# Nanobody mutants against peptidyl-tRNA hydrolase

The target was peptidyl-tRNA hydrolase.

Target sequence: MTSLVQYVVVRGDLYHKMKWPIGAMIAQACHACTSIICLYKDDPNVLEYTADLDNMRKVVLEAKDEENLCSLAEALQQNDVDSKLWIEQPENIATCLVTKPYKKEDVQRFFKNLKLFK

Starting nanobody, numbered sequentially along the chain: EVQVVESGGGLVQPGGSLRLSCAASGFTSGLVILFMAWYRQAPGNQHERVAIILSGGSPNYRDSVKGRFTISRDNAKNTGYLQMNSLKSEDTAVYYCATLLIDLAGGQKIRRYWGQGTQVTVSS

Predicted starting complex, target first:
């Protein structure tokens, strides 16, 4: 019954261009994912998603840069797709965008041009 | 309430320079400027992005202005700048500043603000 996925979009340029350590990249995704689940803890999709703790599927993609990430966040908001944009302190830069869990078909159109983060 | 105001436009001869300013004000605690960008529109044309500067300070430019225009921002003053050198007649347009903000205290609402524009005219 768990067709829900969470999309996780990291800034590829932080890793590939600015040479952030892989641990720092992982921390950004962890911050964003933990935050959104707590923020929407009473949401029906979140309740369904977390009711099956061994099958909380994620798709991890990369955005080209901060502009790409922020434009995606703006588009999701304009289309009422609940998301969390992680702003890293003290630098005040956007690093990761995650969605609330959704059925893939409901939101995949926003992500089809992004590559898996490798 | 957040307001965005451009200034620095005017009439200049070909080869001249202008410096545009984009001042953002009305900030409350928790607002973060994600980027500042300059767009321009000449009569009969669509808006085109001229330059953008991201929160980390990285600039990007339209190919036709690379090497002639420099975008910068002063985060302490919430102000962005566009230094325009070696101006050409084809740079004549109304220039608009756009800012994208996120309100961390207000549920992460993302808002885009535009100024009212400043005219740049490059003419003999």
């Amino acid at each position: 019954m768990t067709s829900l996925v969470q999309y996780v979009v990291v800034r590829g340029d932080l890793y590939h261009k600015m040479k952030w350590p892989i641990g720092a990249m992982i921390a950004q995704a962890c911050h964003a994912c933990t935050s959104i689940i707590c923020l929407y803890k009473d949401d029906p999709n979140v309740l369904e998603y977390t009711a099956d703790l061994d099958n909380m599927r994620k798709v991890v993609l990369e955005a080209k840069d901060e502009e790409n990430l922020c434009s995606l966040a703006e588009a999701l908001q304009q289309n009422d797709v609940d998301s969390k944009l992680w702003i890293e302190q003290p630098e005040n830069i956007a690093t990761c965008l995650v969605t609330k869990p959704y059925k893939k078909e409901d939101v995949q159109r926003f992500f089809k041009n992004l590559k898996l983060f490798k | 309430e957040v307001q965005v105001v451009e200034s620095g436009g005017g009439l200049v001869q070909p080869g001249g320079s202008l410096r545009l300013s984009c001042a953002a004000s009305g900030f409350t605690s928790g607002l973060v400027i994600l980027f500042m960008a300059w767009y321009r529109q000449a009569p009969g044309n669509q808006h085109e992005r001229v330059a953008i500067i991201l929160s980390g300070g990285s600039p990007n430019y339209r190919d036709s202005v690379k090497g002639r225009f420099t975008i910068s921002r002063d985060n302490a003053k919430n102000t962005g700048y566009l230094q325009m050198n070696s101006l050409k007649s084809e740079d004549t347009a109304v220039y608009y500043c756009a800012t994208l903000l996120i309100d961390l205290a207000g549920g992460q609402k993302i808002r885009r603000y535009w100024g009212q524009g400043t005219q740049v005219t490059v003419s003999s």

All structures, and all verdicts on whether a mutation helped, hurt or left binding alone, were computed rather than measured.

## 1. Tyrosine in place of Arg112

Arg112, in the binder's CDR3 loop, formed a salt bridge with Glu74 on a target helix. The calculation strongly disfavored the tyrosine mutant, and the starting design remained the parent sequence. No reliable binding pose emerged. The likely cause was the lost charge pair, which a neutral ring cannot supply.

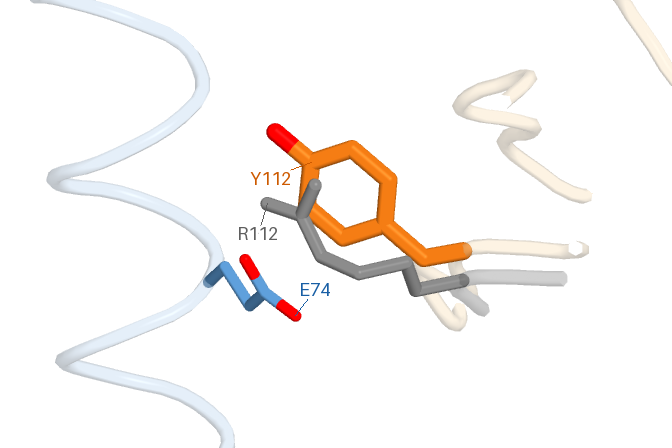
Tyrosine in place of Arg112 near target Glu74, with the old side chain gray, the new one orange and target residues blue. Each close-up shows one of several predicted models, with close polar atoms joined by dashes; some don't hold up in repeat predictions, and the text doesn't count them.

## 2. Asparagine in place of Gln108

Gln108 of CDR3 lay against target Lys84 and Leu85 and hydrogen-bonded to the Leu85 backbone. The calculation was indifferent to this mutation, which was not kept. The shorter amide only grazed target Gln77, Lys84 and Leu85. Elsewhere, binder Phe35 took over from Leu54 against target Glu67, and binder Leu100 settled on target Cys70, perhaps offsetting the loss.

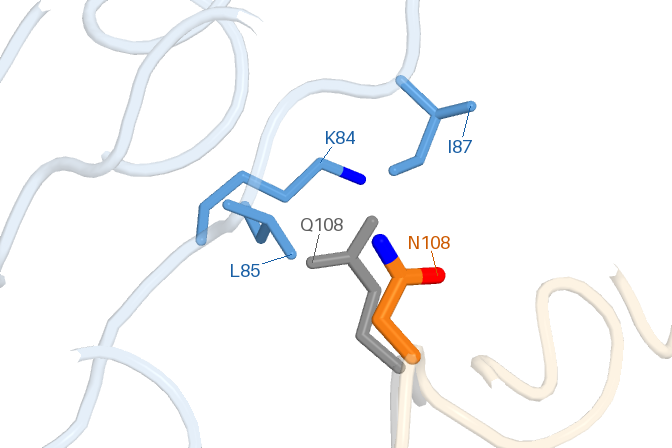
Asparagine in place of Gln108, with target Lys84, Leu85 and Ile87.

## 3. Tyrosine in place of Val32

In CDR1, Val32 rested on target Asn92. Tyrosine was disfavored and set aside. It contacted target Ile87 and Asn92 and hydrogen-bonded to the Asn92 backbone, but binder Ile102 and Leu104 came away from Ile87, and binder Gln108 stopped packing against target Leu85. The large ring probably made its contacts at the expense of CDR3.

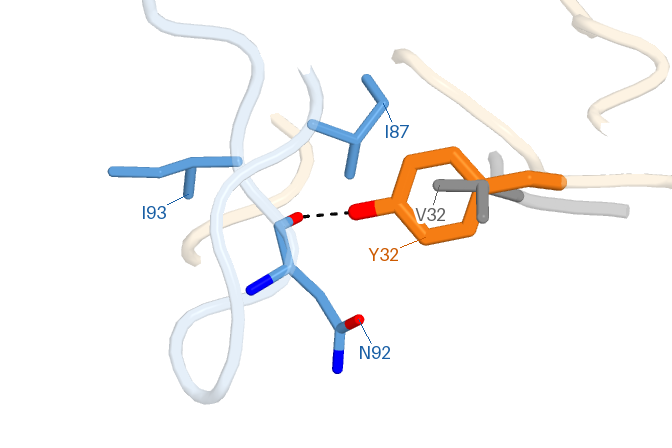
Tyrosine in place of Val32, with target Ile87, Asn92 and Ile93.

## 4. Arginine in place of Leu54

Leu54 of CDR2 sat against target Glu66 and Glu67. The calculation disfavored arginine, so leucine stayed. The mutant could not be placed on the target with any certainty. Despite the acidic neighbors, this position may call for nonpolar packing against the glutamates' methylene groups more than for an opposite charge.

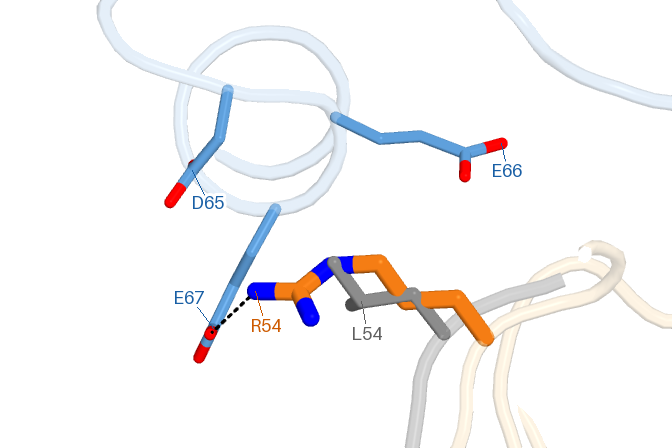
Arginine in place of Leu54, with target Asp65, Glu66 and Glu67.

## 5. Glycine in place of Ser55

Ser55 of CDR2 hydrogen-bonded to target Glu66 through both backbone and side chain. Glycine was neither favored nor disfavored, and serine was retained. Only faint contact with target Glu66 and Ile93 remained, suggesting that the serine's hydrogen bonds added little to predicted binding.

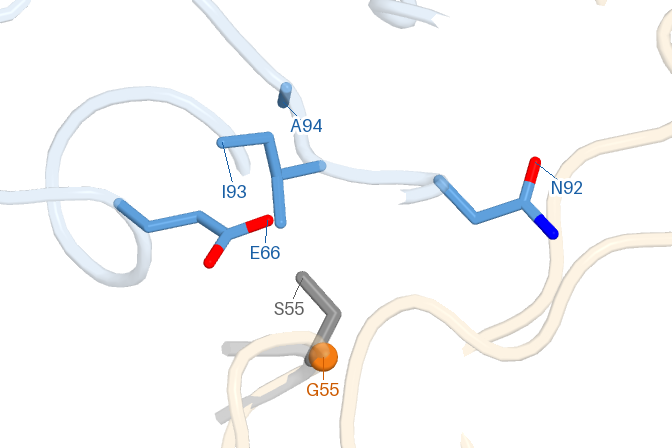
Glycine in place of Ser55, with target Glu66, Asn92, Ile93 and Ala94.

## 6. Proline in place of Ser55

This mutation altered the same CDR2 serine, with its hydrogen bonds to target Glu66. Proline was disfavored by the calculation and dropped. Its ring pressed against target Glu66 and Ile93 without hydrogen bonding, and binder Gln108 lost its packing with target Leu85. Since glycine had been tolerated, proline's rigidity or missing backbone NH seemed a likelier cause than the absent hydroxyl.

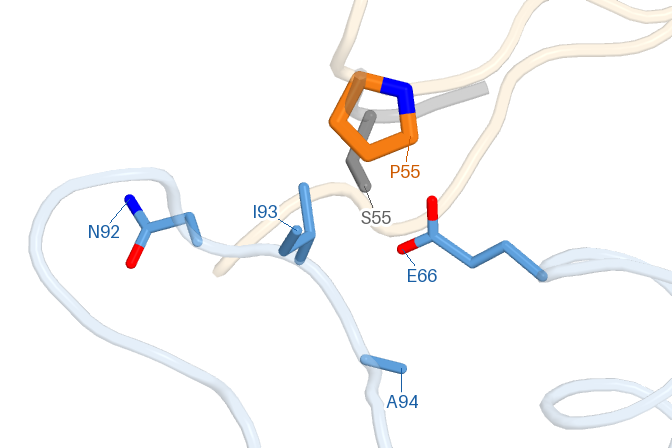
Proline in place of Ser55, with target Glu66, Asn92, Ile93 and Ala94.

## 7. Threonine in place of Ser58

Ser58 of CDR2 had no lasting contact with the target. The mutant came out level with the parent sequence and was not adopted. Threonine made no stable contact either, so its extra methyl group presumably lay outside the interface.

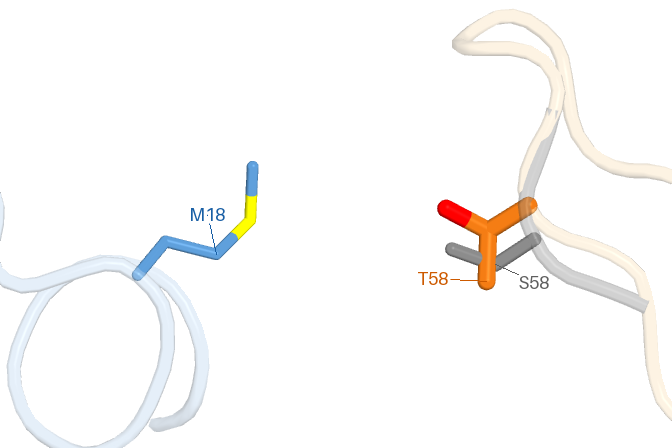
Threonine in place of Ser58, with target Met18.

## 8. Serine in place of Leu100

Leu100 of CDR3 only brushed target Cys70 and Glu74. Serine was heavily disfavored, leaving the parent sequence unchanged. The mutant had no dependable pose, and leucine's light contacts did not explain so large an effect. Its nonpolar bulk may have supported the shape of CDR3.

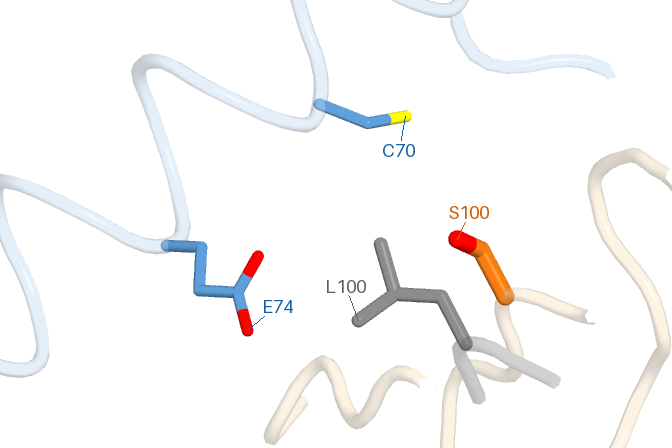
Serine in place of Leu100, with target Cys70 and Glu74.

## 9. Arginine in place of Gly56

Gly56 of CDR2 made glancing contact with target Glu66 and Ile93. The calculation showed no real preference, and glycine stayed. Arginine leaned on target Ile93, while binder Gln108 lost its packing against target Leu85. The gain and loss may have canceled, or both may have been minor.

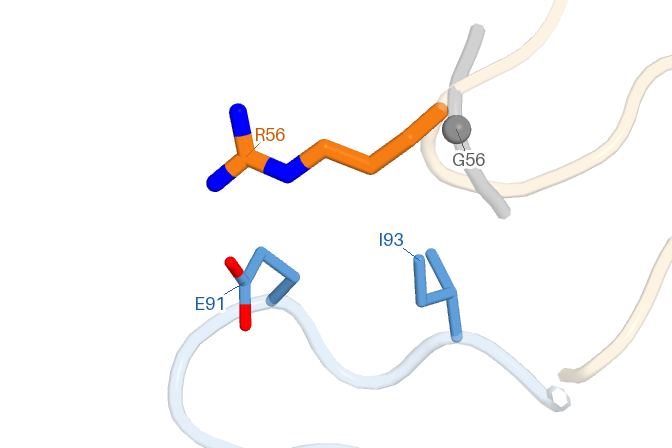
Arginine in place of Gly56, with target Glu91 and Ile93.

## 10. Lysine in place of Gly107

Gly107 of CDR3 had no consistent partner on the target. The calculation favored lysine, and this mutant became the parent sequence. The new side chain lay against Tyr40 on a target helix. Lysine's long hydrocarbon stem suits an aromatic surface, and this added packing was the likely benefit.

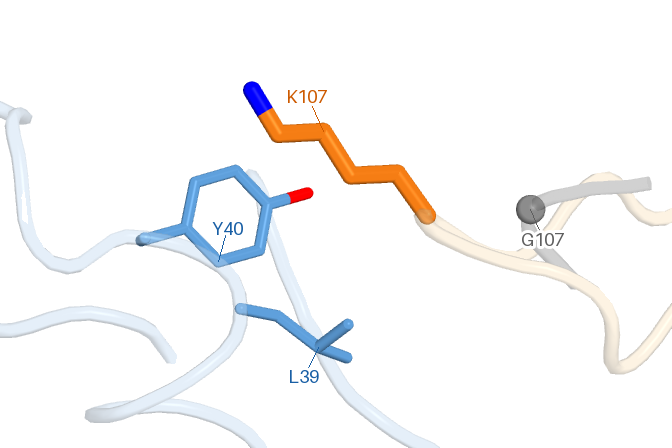
Lysine in place of Gly107, with target Leu39 and Tyr40.

## 11. Methionine in place of Leu54

In the parent sequence, now carrying Lys107, Leu54 of CDR2 still touched target Glu66 and Glu67. Methionine was favored and carried forward. It met the same glutamates, so the contacts alone did not explain the gain. An unbranched, flexible side chain may have fitted the helix surface more closely while staying nonpolar, unlike arginine.

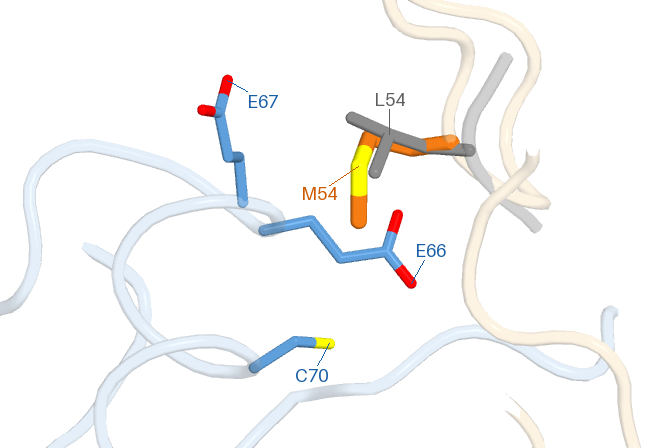
Methionine in place of Leu54, with target Glu66, Glu67 and Cys70.

## 12. Serine in place of Phe35

Phe35 of CDR1 made no persistent contact with the target. The serine mutation was favored by the calculation and joined Lys107 and Met54 in the parent sequence. Serine did not engage the target either, but the backbone of binder Gly56 gained a hydrogen bond to target Glu66. The effect was probably indirect, with removal of the ring letting CDR2 settle differently.

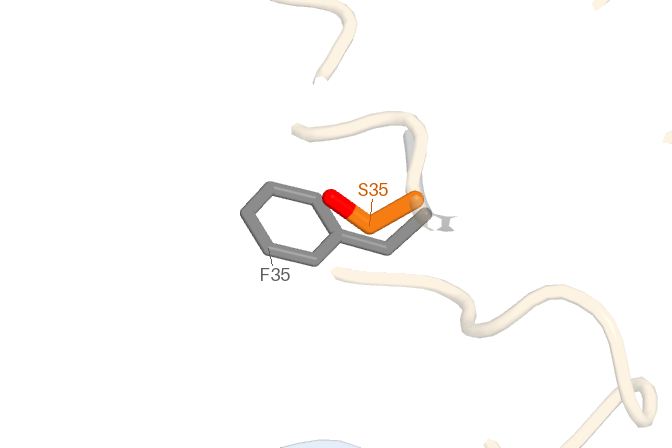
Serine in place of Phe35, with no target residue near enough to be drawn.

## 13. Asparagine in place of Met54

By this point Met54 of CDR2 lay across target Glu66, Glu67 and Cys70. The calculation disfavored asparagine, and methionine was kept. Asparagine touched Glu66 and hydrogen-bonded to it, but gave up Glu67 and Cys70. Taken with the leucine and arginine results, this suggested that broad nonpolar coverage mattered more here than a polar interaction.

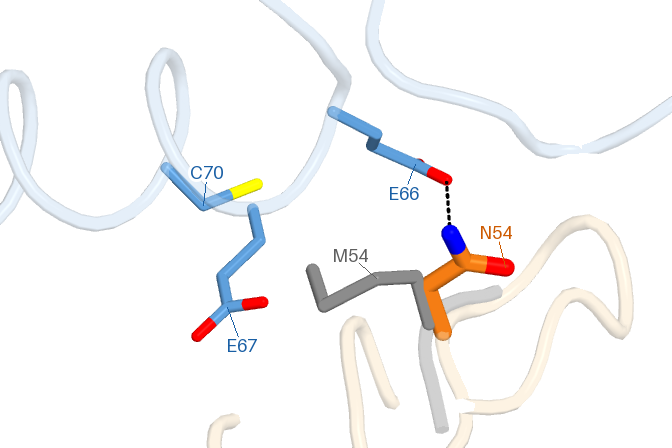
Asparagine in place of Met54, with target Glu66, Glu67 and Cys70.

## 14. Glycine in place of Ser55

In the current parent sequence, Ser55 of CDR2 hydrogen-bonded to target Glu66 and to the backbone of target Asn92. As before, glycine made no appreciable difference to the calculation and was not taken up. It merely skimmed target Glu66, Glu91, Asn92 and Ile93. The serine's hydrogen bonds may have been worth little more than the bonds to water they replaced.

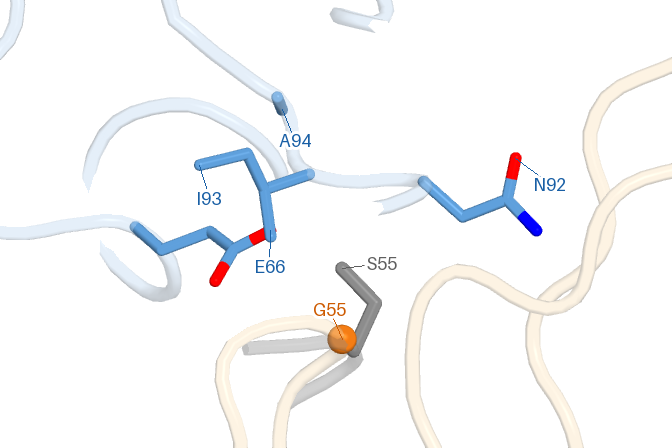
Glycine in place of Ser55, beside target Glu66, Asn92, Ile93 and Ala94.

## 15. Histidine in place of Lys109

Lys109 of CDR3 scarcely reached target Gln77. Neither residue was favored over the other, so lysine remained. Histidine touched Gln77 just as lightly, as might be expected at the edge of an interface. Binder Gln108 gained a hydrogen bond to target Ser83, with no evident net benefit.

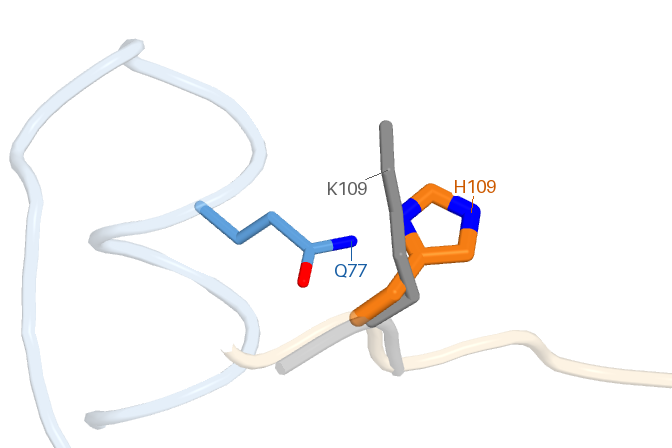
Histidine in place of Lys109, with target Gln77.

## 16. Phenylalanine in place of Leu104

Leu104 of CDR3 rested against Ile87 on a target strand. The calculation treated the mutant as roughly equal to the parent sequence, which was retained. Phenylalanine kept the Ile87 contact and its backbone hydrogen-bonded to target Lys84, while binder Gln108 bonded to target Ser83. Either nonpolar side chain apparently covered Ile87 well enough.

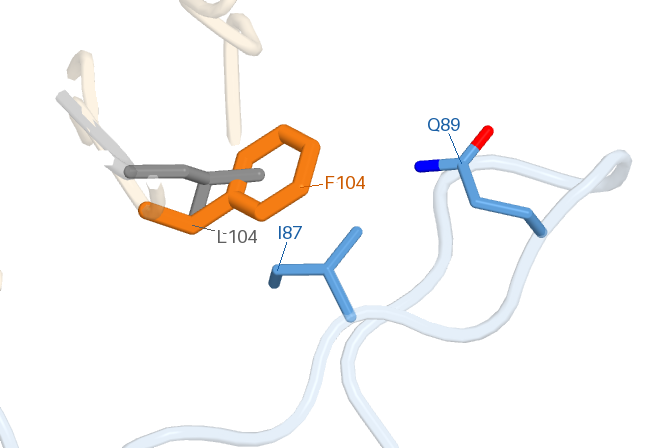
Phenylalanine in place of Leu104, with target Ile87 and Gln89.

## The final design

The best design of the series carried serine in place of Phe35, methionine in place of Leu54 and lysine in place of Gly107. The calculation strongly favored it over the starting nanobody, and its interface was predicted with confidence.

Final sequence: EVQVVESGGGLVQPGGSLRLSCAASGFTSGLVILSMAWYRQAPGNQHERVAIIMSGGSPNYRDSVKGRFTISRDNAKNTGYLQMNSLKSEDTAVYYCATLLIDLAGKQKIRRYWGQGTQVTVSS

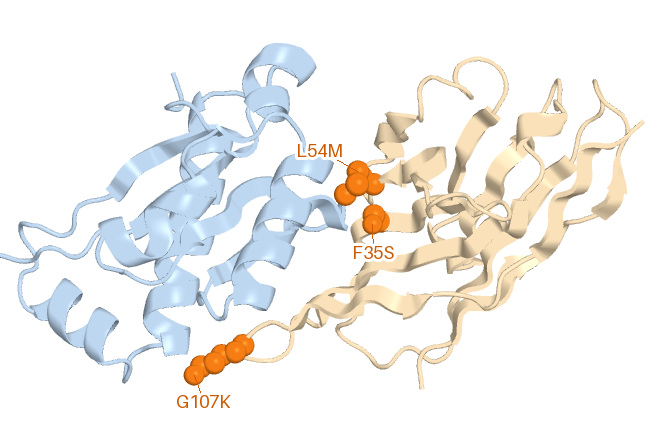
The whole final complex, with the target pale blue, the binder pale orange and side chains that differ from the start as orange spheres.

## What the predictions favored

Along the target helix from Glu66 to Gln77, the favored design combined charge pairs with nonpolar packing. Binder Arg112 paired with target Glu74, and framework Arg49 with target Glu67, which also hydrogen-bonded to binder Asn60. Binder Leu34, Ile52, Met54 and Ile110 covered the helix, and the Gly56 backbone bonded to target Glu66. Arg49, Asn60, Leu34, Ile52 and Ile110 were never varied, so their roles were inferred from contacts alone.

On the target's strands, binder Ile102 and Leu104 supplied nonpolar cover for the Leu85 and Ile87 patch, with Gln108 alongside and a compact Val32 against target Asn92. Phenylalanine served about as well at binder position 104, as did asparagine at 108.

Within the binder, the predictions favored a flexible nonpolar side chain at 54, a lysine at 107 reaching target Tyr40, and a small serine over phenylalanine at 35. They weighed most heavily against trading away the charge of Arg112 or the bulk of Leu100, and also against tyrosine at 32, arginine or asparagine at 54, and proline at 55. Extra hydrogen bonds were no guarantee of better predicted binding, least of all when they came at the cost of packing.